The surface this nanobody covers is mostly helical, with a hydrophobic patch surrounded by acidic side chains. It belongs to a carrier domain-containing protein from Rhodobacterales. All structures and outcomes here come from a prediction model, and real binding may differ.

The target: MKSVRSVVIDALDSTIGIRSNPVFFDALTEGRDIELVALEVDSLTRFETLMQIEEALDIEIDDDEMMAQETLDGLIRYVEALAGRTAEVDA

The starting nanobody: QVQLVESGGGLVQAGDSLRLACAASGITSNIKAVGWFRQAPGKEREYIARIRVRRDRTYYADSVKGRYTISRDNAKNTAYLQMNSLKPEDTANYYCAAFTAFYGSSPGNYQFYWGQGTQVTVSS

In silico complex, binder last:
């Protein structure tokens, strides 16, 4: 079972290649937060990303609440609250 | 694979109603959600509504909230967009889209299908 963080990052990787972008790769590897505006995601890409997260976690994401999140960590915390999970610590 | 066909578009006057349909065929059992998008000339495509097959949960963009209603008929594999109180600003080509995935799929394991669009023109 994947953690919420892994699911969210995998969905962004699927839609915008976040892991293959050197700017974001370093932040992700070092555990630094990312401002979501820097991802420059359009409405179609947001829809695709949202749907993947919903399907993987079997949750209902409010589109407006997702768009209101300012950072990657903020988005992950919002999704965790919906899934009823705390962030899992992977070794 | 899934094929989507929109219908129900046309020319109407401000204040009128229209009902669009999005008929799905092919391997429809994996459809998890149907969305409606629209694109006016010279503008970016706007995401306006979604219905998730599980529990028929819906979303509406602020621009259409209160005027549009999305629904579906599972037996017919068809989603509908009821558009009331139409305004000239609603003039656009309307597209339906289907998100398909195997049950519980991880990110990246999905298909996204588009219809060809149906034109809605609202005259004042």
């Amino acid at each position: 079972m994947k953690s919420v963080r892994s699911v969210v990052i995998d969905a962004l990787d699927s839609t915008i290649g976040i892991r293959s972008n050197p700017v974001f790769f370093d932040a992700l590897t070092e555990g630094r937060d990312i401002e979501l505006v820097a991802l420059e995601v359009d409405s179609l890409t947001r829809f695709e990303t949202l749907m993947q997260i919903e399907e993987a976690l079997d949750i209902e994401i409010d589109d407006d609440e997702m768009m209101a999140q300012e950072t990657l960590d903020g988005l992950i915390r919002y999704v965790e609250a919906l899934a009823g999970r705390t962030a899992e610590v992977d070794a | 694979q899934v094929q989507l066909v929109e219908s129900g578009g046309g020319l109407v006057q401000a204040g009128d109603s229209l009902r669009l349909a999005c008929a799905a065929s092919g391997i429809t059992s994996n459809i998890k959600a149907v969305g409606w998008f629209r694109q006016a000339p010279g503008k970016e495509r706007e995401y306006i509504a979604r219905i998730r097959v599980r529990r028929d949960r819906t979303y509406y963009a602020d621009s259409v909230k209160g005027r549009y209603t999305i629904s579906r008929d599972n037996a017919k594999n068809t989603a509908y967009l009821q558009m009331n109180s139409l305004k000239p600003e609603d003039t656009a080509n309307y597209y339906c889209a289907a998100f398909t995935a195997f049950y519980g799929s991880s990110p990246g394991n999905y298909q996204f299908y588009w219809g060809q669009g149906t034109q809605v023109t609202v005259s004042s």

Residues are numbered sequentially along each chain, not by an antibody scheme. Mutations are always in the binder, and each variant is compared with the current lead, initially the starting nanobody.

Q: The binder's R54, in CDR2, forms a salt bridge with target D58, and its F112, in CDR3, packs on target L44 and F47. What do R54Y and F112Q do together?

A: They are predicted to destabilize the complex greatly, leaving no reliable pose. Losing a charge pair could be responsible, as could putting a polar amide against hydrophobic side chains.

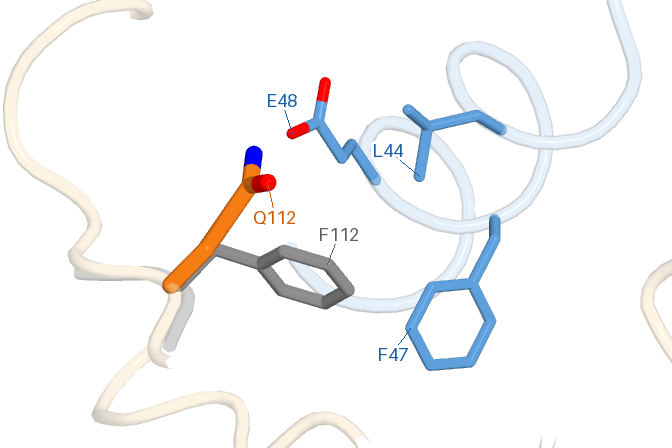
F112Q, laid onto the earlier design's pose near target L44, F47 and E48, with the old side chain gray, the new one orange and target residues blue. Only one of the repeated predictions is pictured each time, with dashes for its possible hydrogen bonds; only those that persist from model to model count as bonds in the text.

Q: In CDR3, Y103 grazes target E55, while P107 rests on target V7, D10, A11 and A56. How do Y103T and P107I fare?

A: The pair is predicted to be harmless but no real help, so the lead stays. T103 still grazes target E55, and I107 keeps proline's partners and adds target Q52. This spot seems to accept another nonpolar side chain.

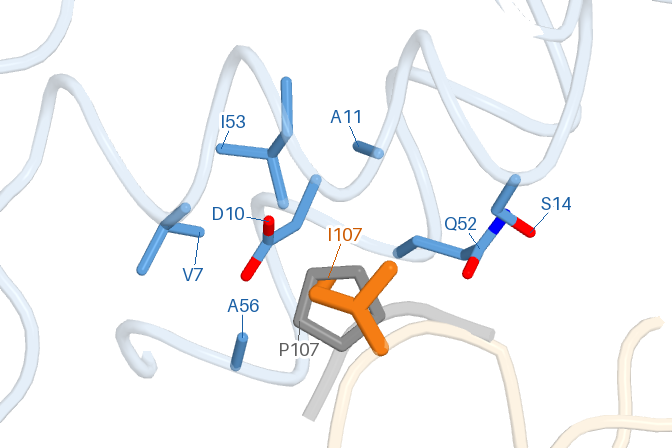
P107I among target V7, D10, A11, Q52 and A56.

Q: CDR3 residues A101 and Y103 both only brush target E55. What about enlarging them with A101M and Y103W?

A: Predicted binding is weaker. M101 still hardly reaches target E55, and W103 has no consistent contact. Hydrophobic bulk probably offers little beside a carboxylate.

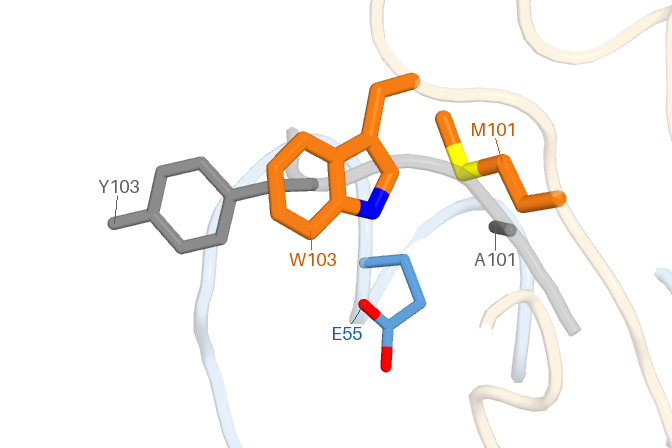
A101M and Y103W with target E55.

Q: Consider R54Y, F99Y, Y103R and P107T. F99, in CDR3, packs on target M51, Q52 and E55. The other old residues bridge to target D58, brush target E55 and cover the patch around target A11, respectively. What follows?

A: The set is predicted to be very harmful, and no dependable pose emerges. R54Y recurs from the first variant, which casts suspicion on losing its salt bridge but does not isolate it.

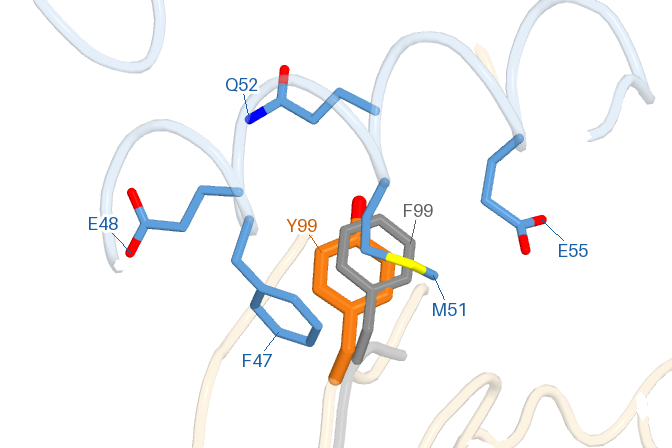
F99Y with target F47, M51, Q52 and E55.

Q: Next come A33L, R52E, F99R and F102Q. In CDR1, A33 touches target M51. In CDR2, R52 pairs with target E54 and D58 and hydrogen-bonds to the target's I59 backbone. F99 lies on target M51, Q52 and E55, and F102 skims that E55. What is the effect?

A: Predicted binding is far weaker, with no trustworthy placement. R52E sets an acid against acids and F99R brings charge onto a methionine, both plausible causes.

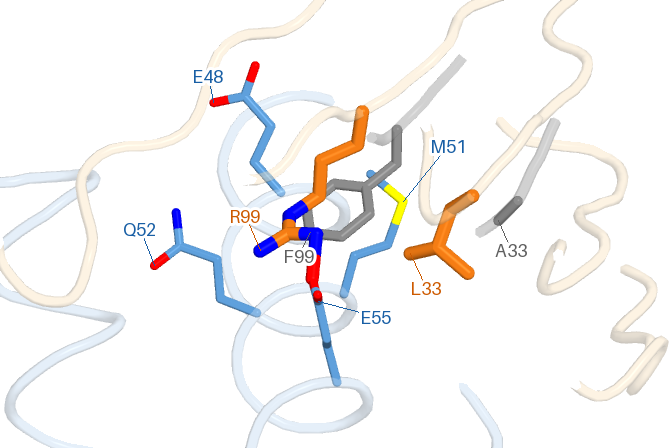
F99R and A33L near target M51, Q52 and E55.

Q: The binder's K32, in CDR1, packs on target E55, which F99 also touches along with target M51 and Q52. What happens with K32R and F99R?

A: These are predicted to destabilize the complex severely, and the model cannot settle on a pose. Since K32R preserves charge, losing the aromatic ring is the likelier cause.

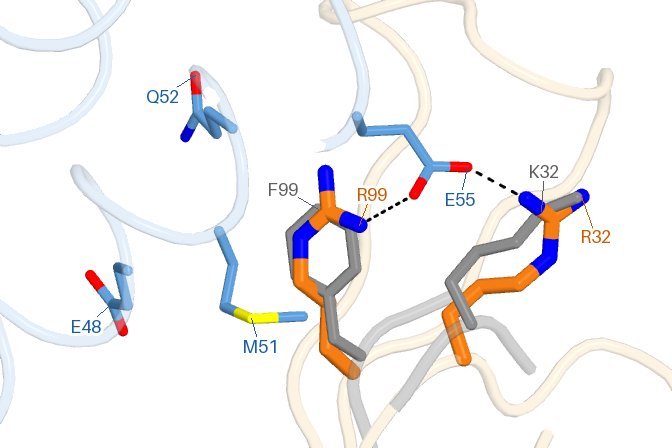
F99R and K32R near target M51, Q52 and E55.

Q: T28, in CDR1, has no regular target contact. R57, in CDR2, packs and forms a salt bridge with target E60, A101 brushes target E55, and F112 covers target L44 and F47. What of T28I, R57S, A101K and F112L?

A: The combination is predicted to be helpful and becomes the current lead. K101 packs on target E55 and hydrogen-bonds to its backbone, L112 lies on target F47 and E48, and I28 makes no steady contact. S57 hydrogen-bonds to target E60, which binder R52 now engages with a salt bridge. Some packing by binder R50 and P107 is lost. Lysine plausibly suits the acidic rim, though no mutation can take sole credit.

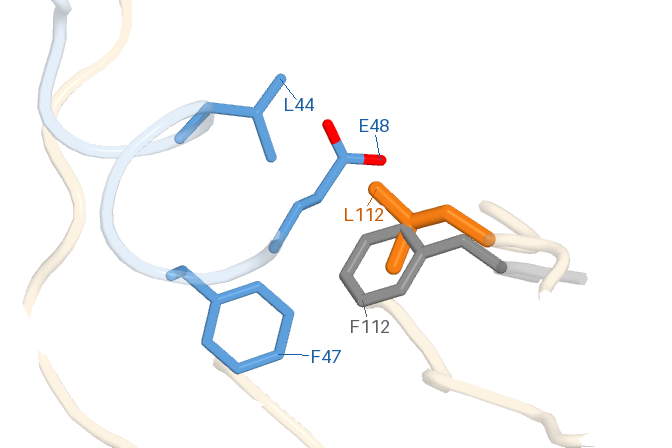
F112L beside target L44, F47 and E48.

Q: In this lead's CDR2, R50 packs on target F47 and pairs with target D63, while Y59 lies on target D63 and M67. In CDR3, Y110 touches target Q52 and E55, and L112 touches target F47 and E48. Where do R50Q, Y59N, Y110G and L112I take us?

A: To much weaker predicted binding, without a credible pose. Removing a salt bridge and aromatic packing together probably strips away too much support.

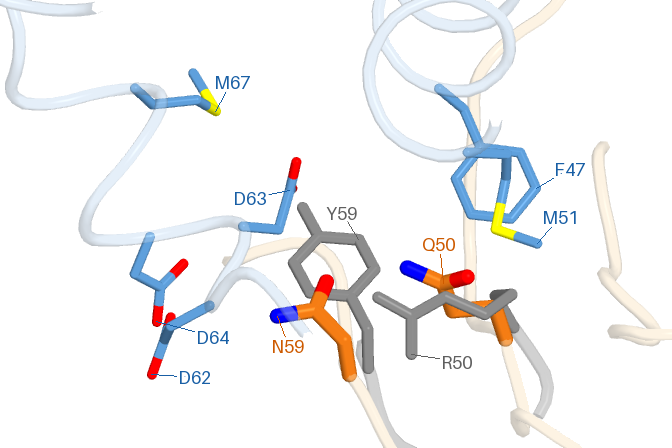
R50Q and Y59N near target F47, D63 and M67.

Q: Neither V34 in CDR1 nor Q111 in CDR3 touches the target consistently. What do V34I and Q111E bring?

A: They are predicted to stabilize the complex, and both are carried forward. Neither new side chain makes a steady target contact, so the contacts do not explain the gain.

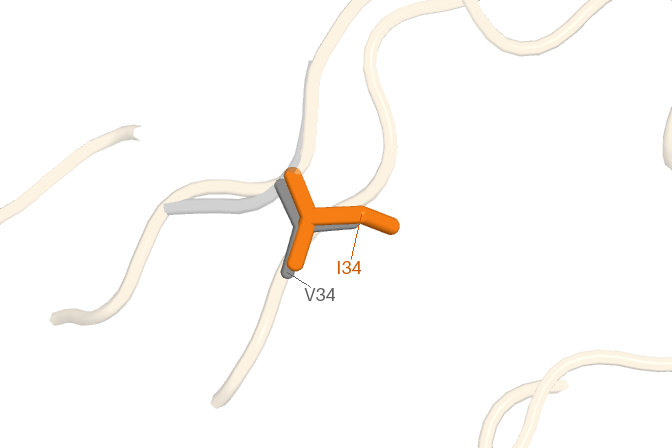
V34I, with no target residue close enough to draw.

Q: Binder R52 now pairs with target E54 and E60 and hydrogen-bonds to the target's I61 backbone. R55, also in CDR2, pairs with target E60, Y59 packs on target D63, and Y103 has no steady partner. How do R52K, R55I, Y59M and Y103H compare?

A: Predicted binding is weaker. The pose shifts: K52 keeps the salt bridges, I55 barely reaches target E60, M59 moves to target I61 and D62, and H103 stays unengaged. Binder Y47 and R50 lose their polar links to target D63, and binder D62 approaches the like-charged target D64. That rearrangement may outweigh R50's new pairing with target E54 and E60.

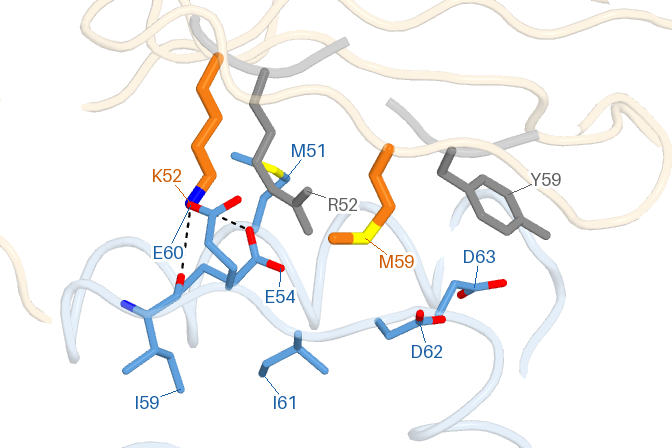
R52K and Y59M with target E54, E60, I61, D62 and D63.

Q: Binder K32 and K101 both pack on target E55, and K101 also hydrogen-bonds to its backbone. What is the result of K32A and K101L?

A: The pair is predicted to be harmful. Both replacements still touch target E55, but the backbone bond disappears, as does the bond from binder Y47 to target D63. Binder R52 rearranges and pairs with target E55. Positive charge seems to suit this acid better than packing alone.

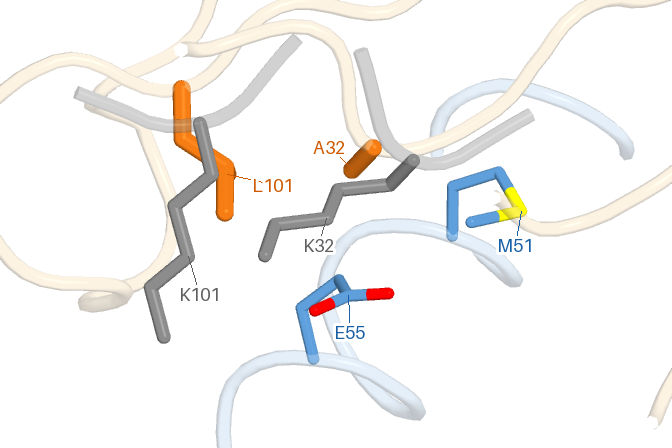
K101L and K32A with target M51 and E55.

Q: G35, in CDR1, hardly touches target F47. R50 packs on that ring and pairs with target D63, R52 bridges target E54 and E60, and F99 now covers target F47, M51 and Q52. What comes of G35L, R50N, R52K and F99A?

A: They are predicted to destabilize the complex. In a shifted pose, L35, N50 and A99 all touch target F47, but the salt bridges to target D63 and E60 from positions 50 and 52 are gone. Binder A33 and A99 no longer cover target M51. The added leucine apparently cannot repay those losses.

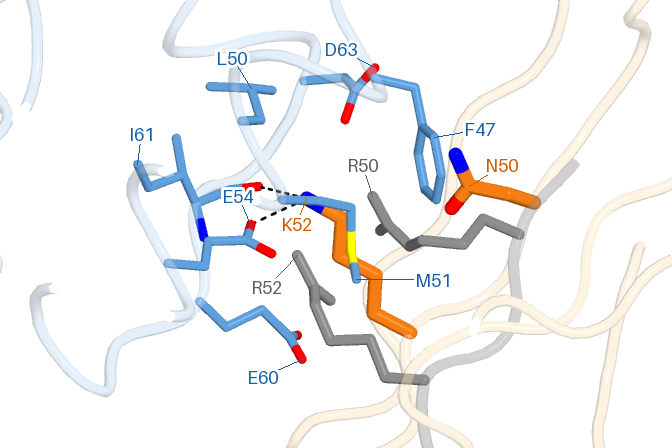
R52K and R50N near target F47, E54, E60 and D63.

Q: Binder A33 and F99 share target M51, with F99 also on target F47 and Q52. How does A33S with F99R turn out?

A: Predicted binding is much weaker, and no convincing pose remains. F99R has now accompanied this result with different partners, suggesting that the hydrophobic center tolerates charge poorly.

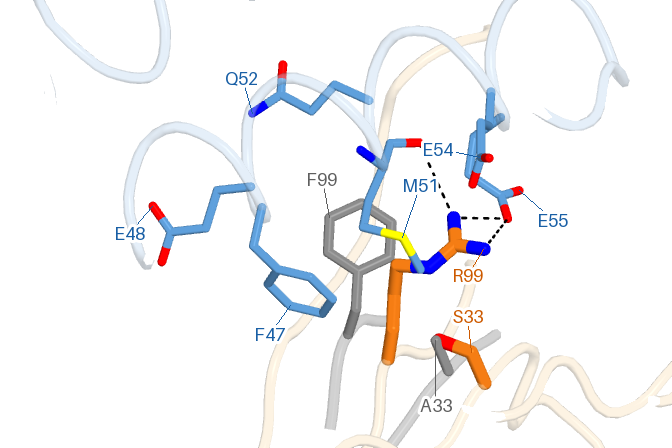
F99R and A33S near target F47, M51 and Q52.

Q: R55 forms a salt bridge with target E60, while G104, in CDR3, has no steady contact in this lead. What do R55N and G104D do?

A: They are predicted to be helpful, giving a new current lead. N55 hydrogen-bonds to target E60, D104 makes no steady contact, and binder K101 loses its backbone bond to target E55. A neutral partner may suffice for target E60, which binder R52 also engages, but the contacts do not account for the improvement.

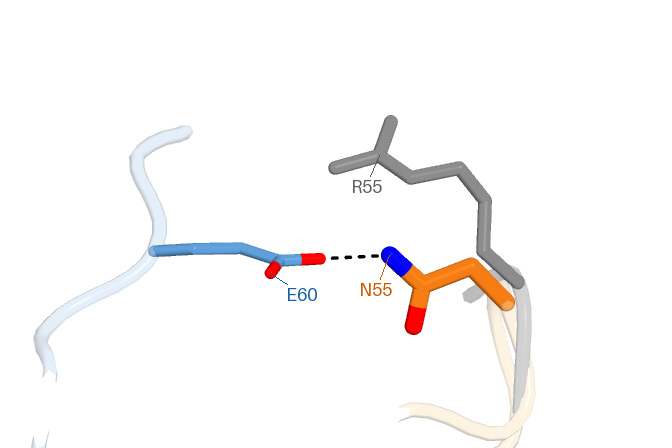
R55N beside target E60.

Q: G35 skims target F47, and F99 covers target F47, M51 and Q52. In CDR3, the G108 backbone hydrogen-bonds to target Q52, while Y110 bonds to target E48 and packs on it and Q52. What about G35D, F99L, G108S and Y110R?

A: This variant is predicted to be very harmful and has no reliable pose. An acid beside the hydrophobic patch or the loss of aromatic packing could each contribute.

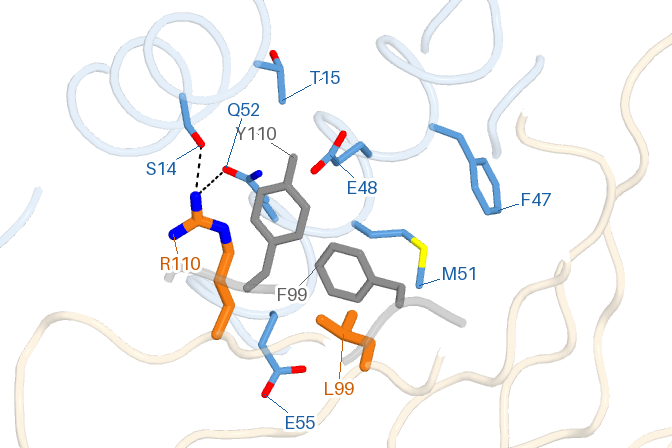
F99L and Y110R near target F47, E48, M51 and Q52.

Q: S57 now only grazes target E60, and S105, in CDR3, lightly touches target Q52, E55 and A56. What follows from S57L and S105Y?

A: Predicted binding is far weaker. L57 packs on target E60, binder R52 loses its packing there, and Y105 finds no steady partner. Leucine may crowd the acid, but contacts are gained too, including a salt bridge from binder R54 to target E60, so the size of the drop is unexplained.

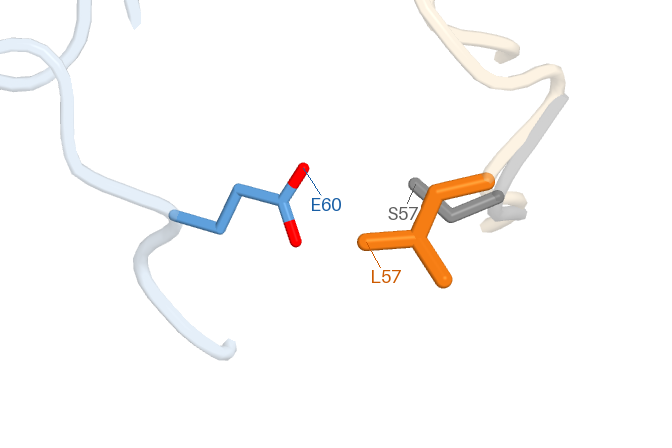
S57L beside target E60.

Q: K101 packs on target E55, and S105 brushes target Q52, E55 and A56. How do K101R and S105M perform?

A: They are predicted to be harmless, with essentially no change, and are not kept. R101 adds a salt bridge and a backbone hydrogen bond to target E55, while M105 has no steady contact. Either basic residue seems acceptable at 101, and extra contacts need not mean a better design.

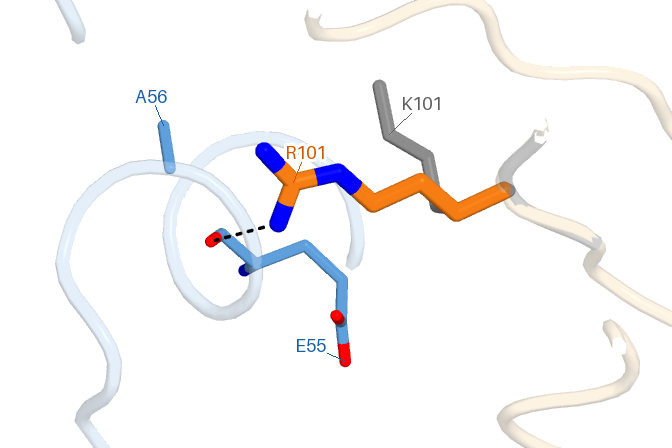
R101 from the K101R mutation, with target E55 and A56.

Q: F99 sits on target F47, M51 and Q52, and the G108 backbone bonds to that Q52. What happens with F99Y and G108S?

A: The pair is predicted to destabilize the complex. Y99 keeps the same partners, but S108 loses the hydrogen bond. Glycine may permit a loop shape that serine disfavors, or tyrosine's hydroxyl may fit poorly.

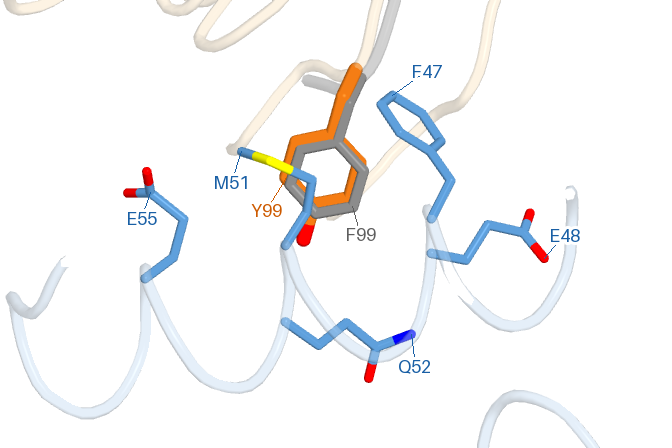
F99Y with target F47, M51 and Q52.

The best design overall carries T28I, V34I, R55N, R57S, A101K, G104D, Q111E and F112L. Its modelled interface is confident, and its predicted binding is much stronger than at the start.

Its sequence: QVQLVESGGGLVQAGDSLRLACAASGIISNIKAIGWFRQAPGKEREYIARIRVRNDSTYYADSVKGRYTISRDNAKNTAYLQMNSLKPEDTANYYCAAFTKFYDSSPGNYELYWGQGTQVTVSS

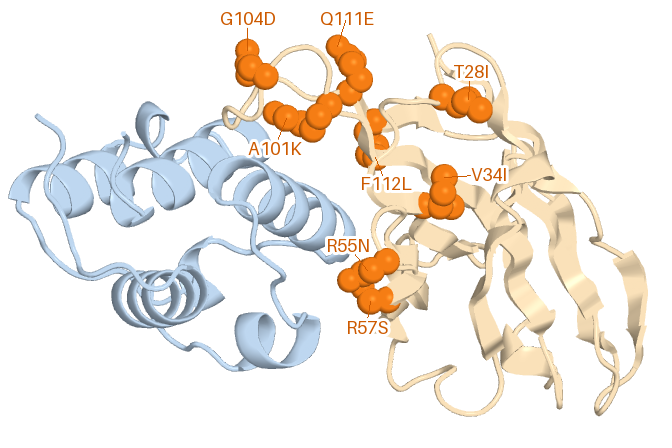
The final complex, with the target pale blue, the binder pale orange and side chains that differ from the start as orange spheres.

The predictions favor nonpolar cover for target L44, F47 and M51, supplied by binder A33, F99 and the framework's F37, Y47 and W114. Every variant replacing F99 fares worse, although none changes it alone. In CDR3, they also favor keeping G108 against target Q52, Y110 and L112 against target E48, and proline or isoleucine at 107.

Around the acidic rim, the favored arrangement places binder R50 at target D63, R52 at target E54 and E60, R54 at target D58, and K65 at target D64. Binder Y59 packs on target D63 and M67, while K32 and a basic residue at 101 meet target E55. Small, neutral polar side chains suffice at binder positions 55 and 57. The changes to avoid, as far as these combined mutations reveal, are charge on the hydrophobic center, loss of the arginines at 50, 52 and 54, and hydrophobic replacements beside target E55 and E60.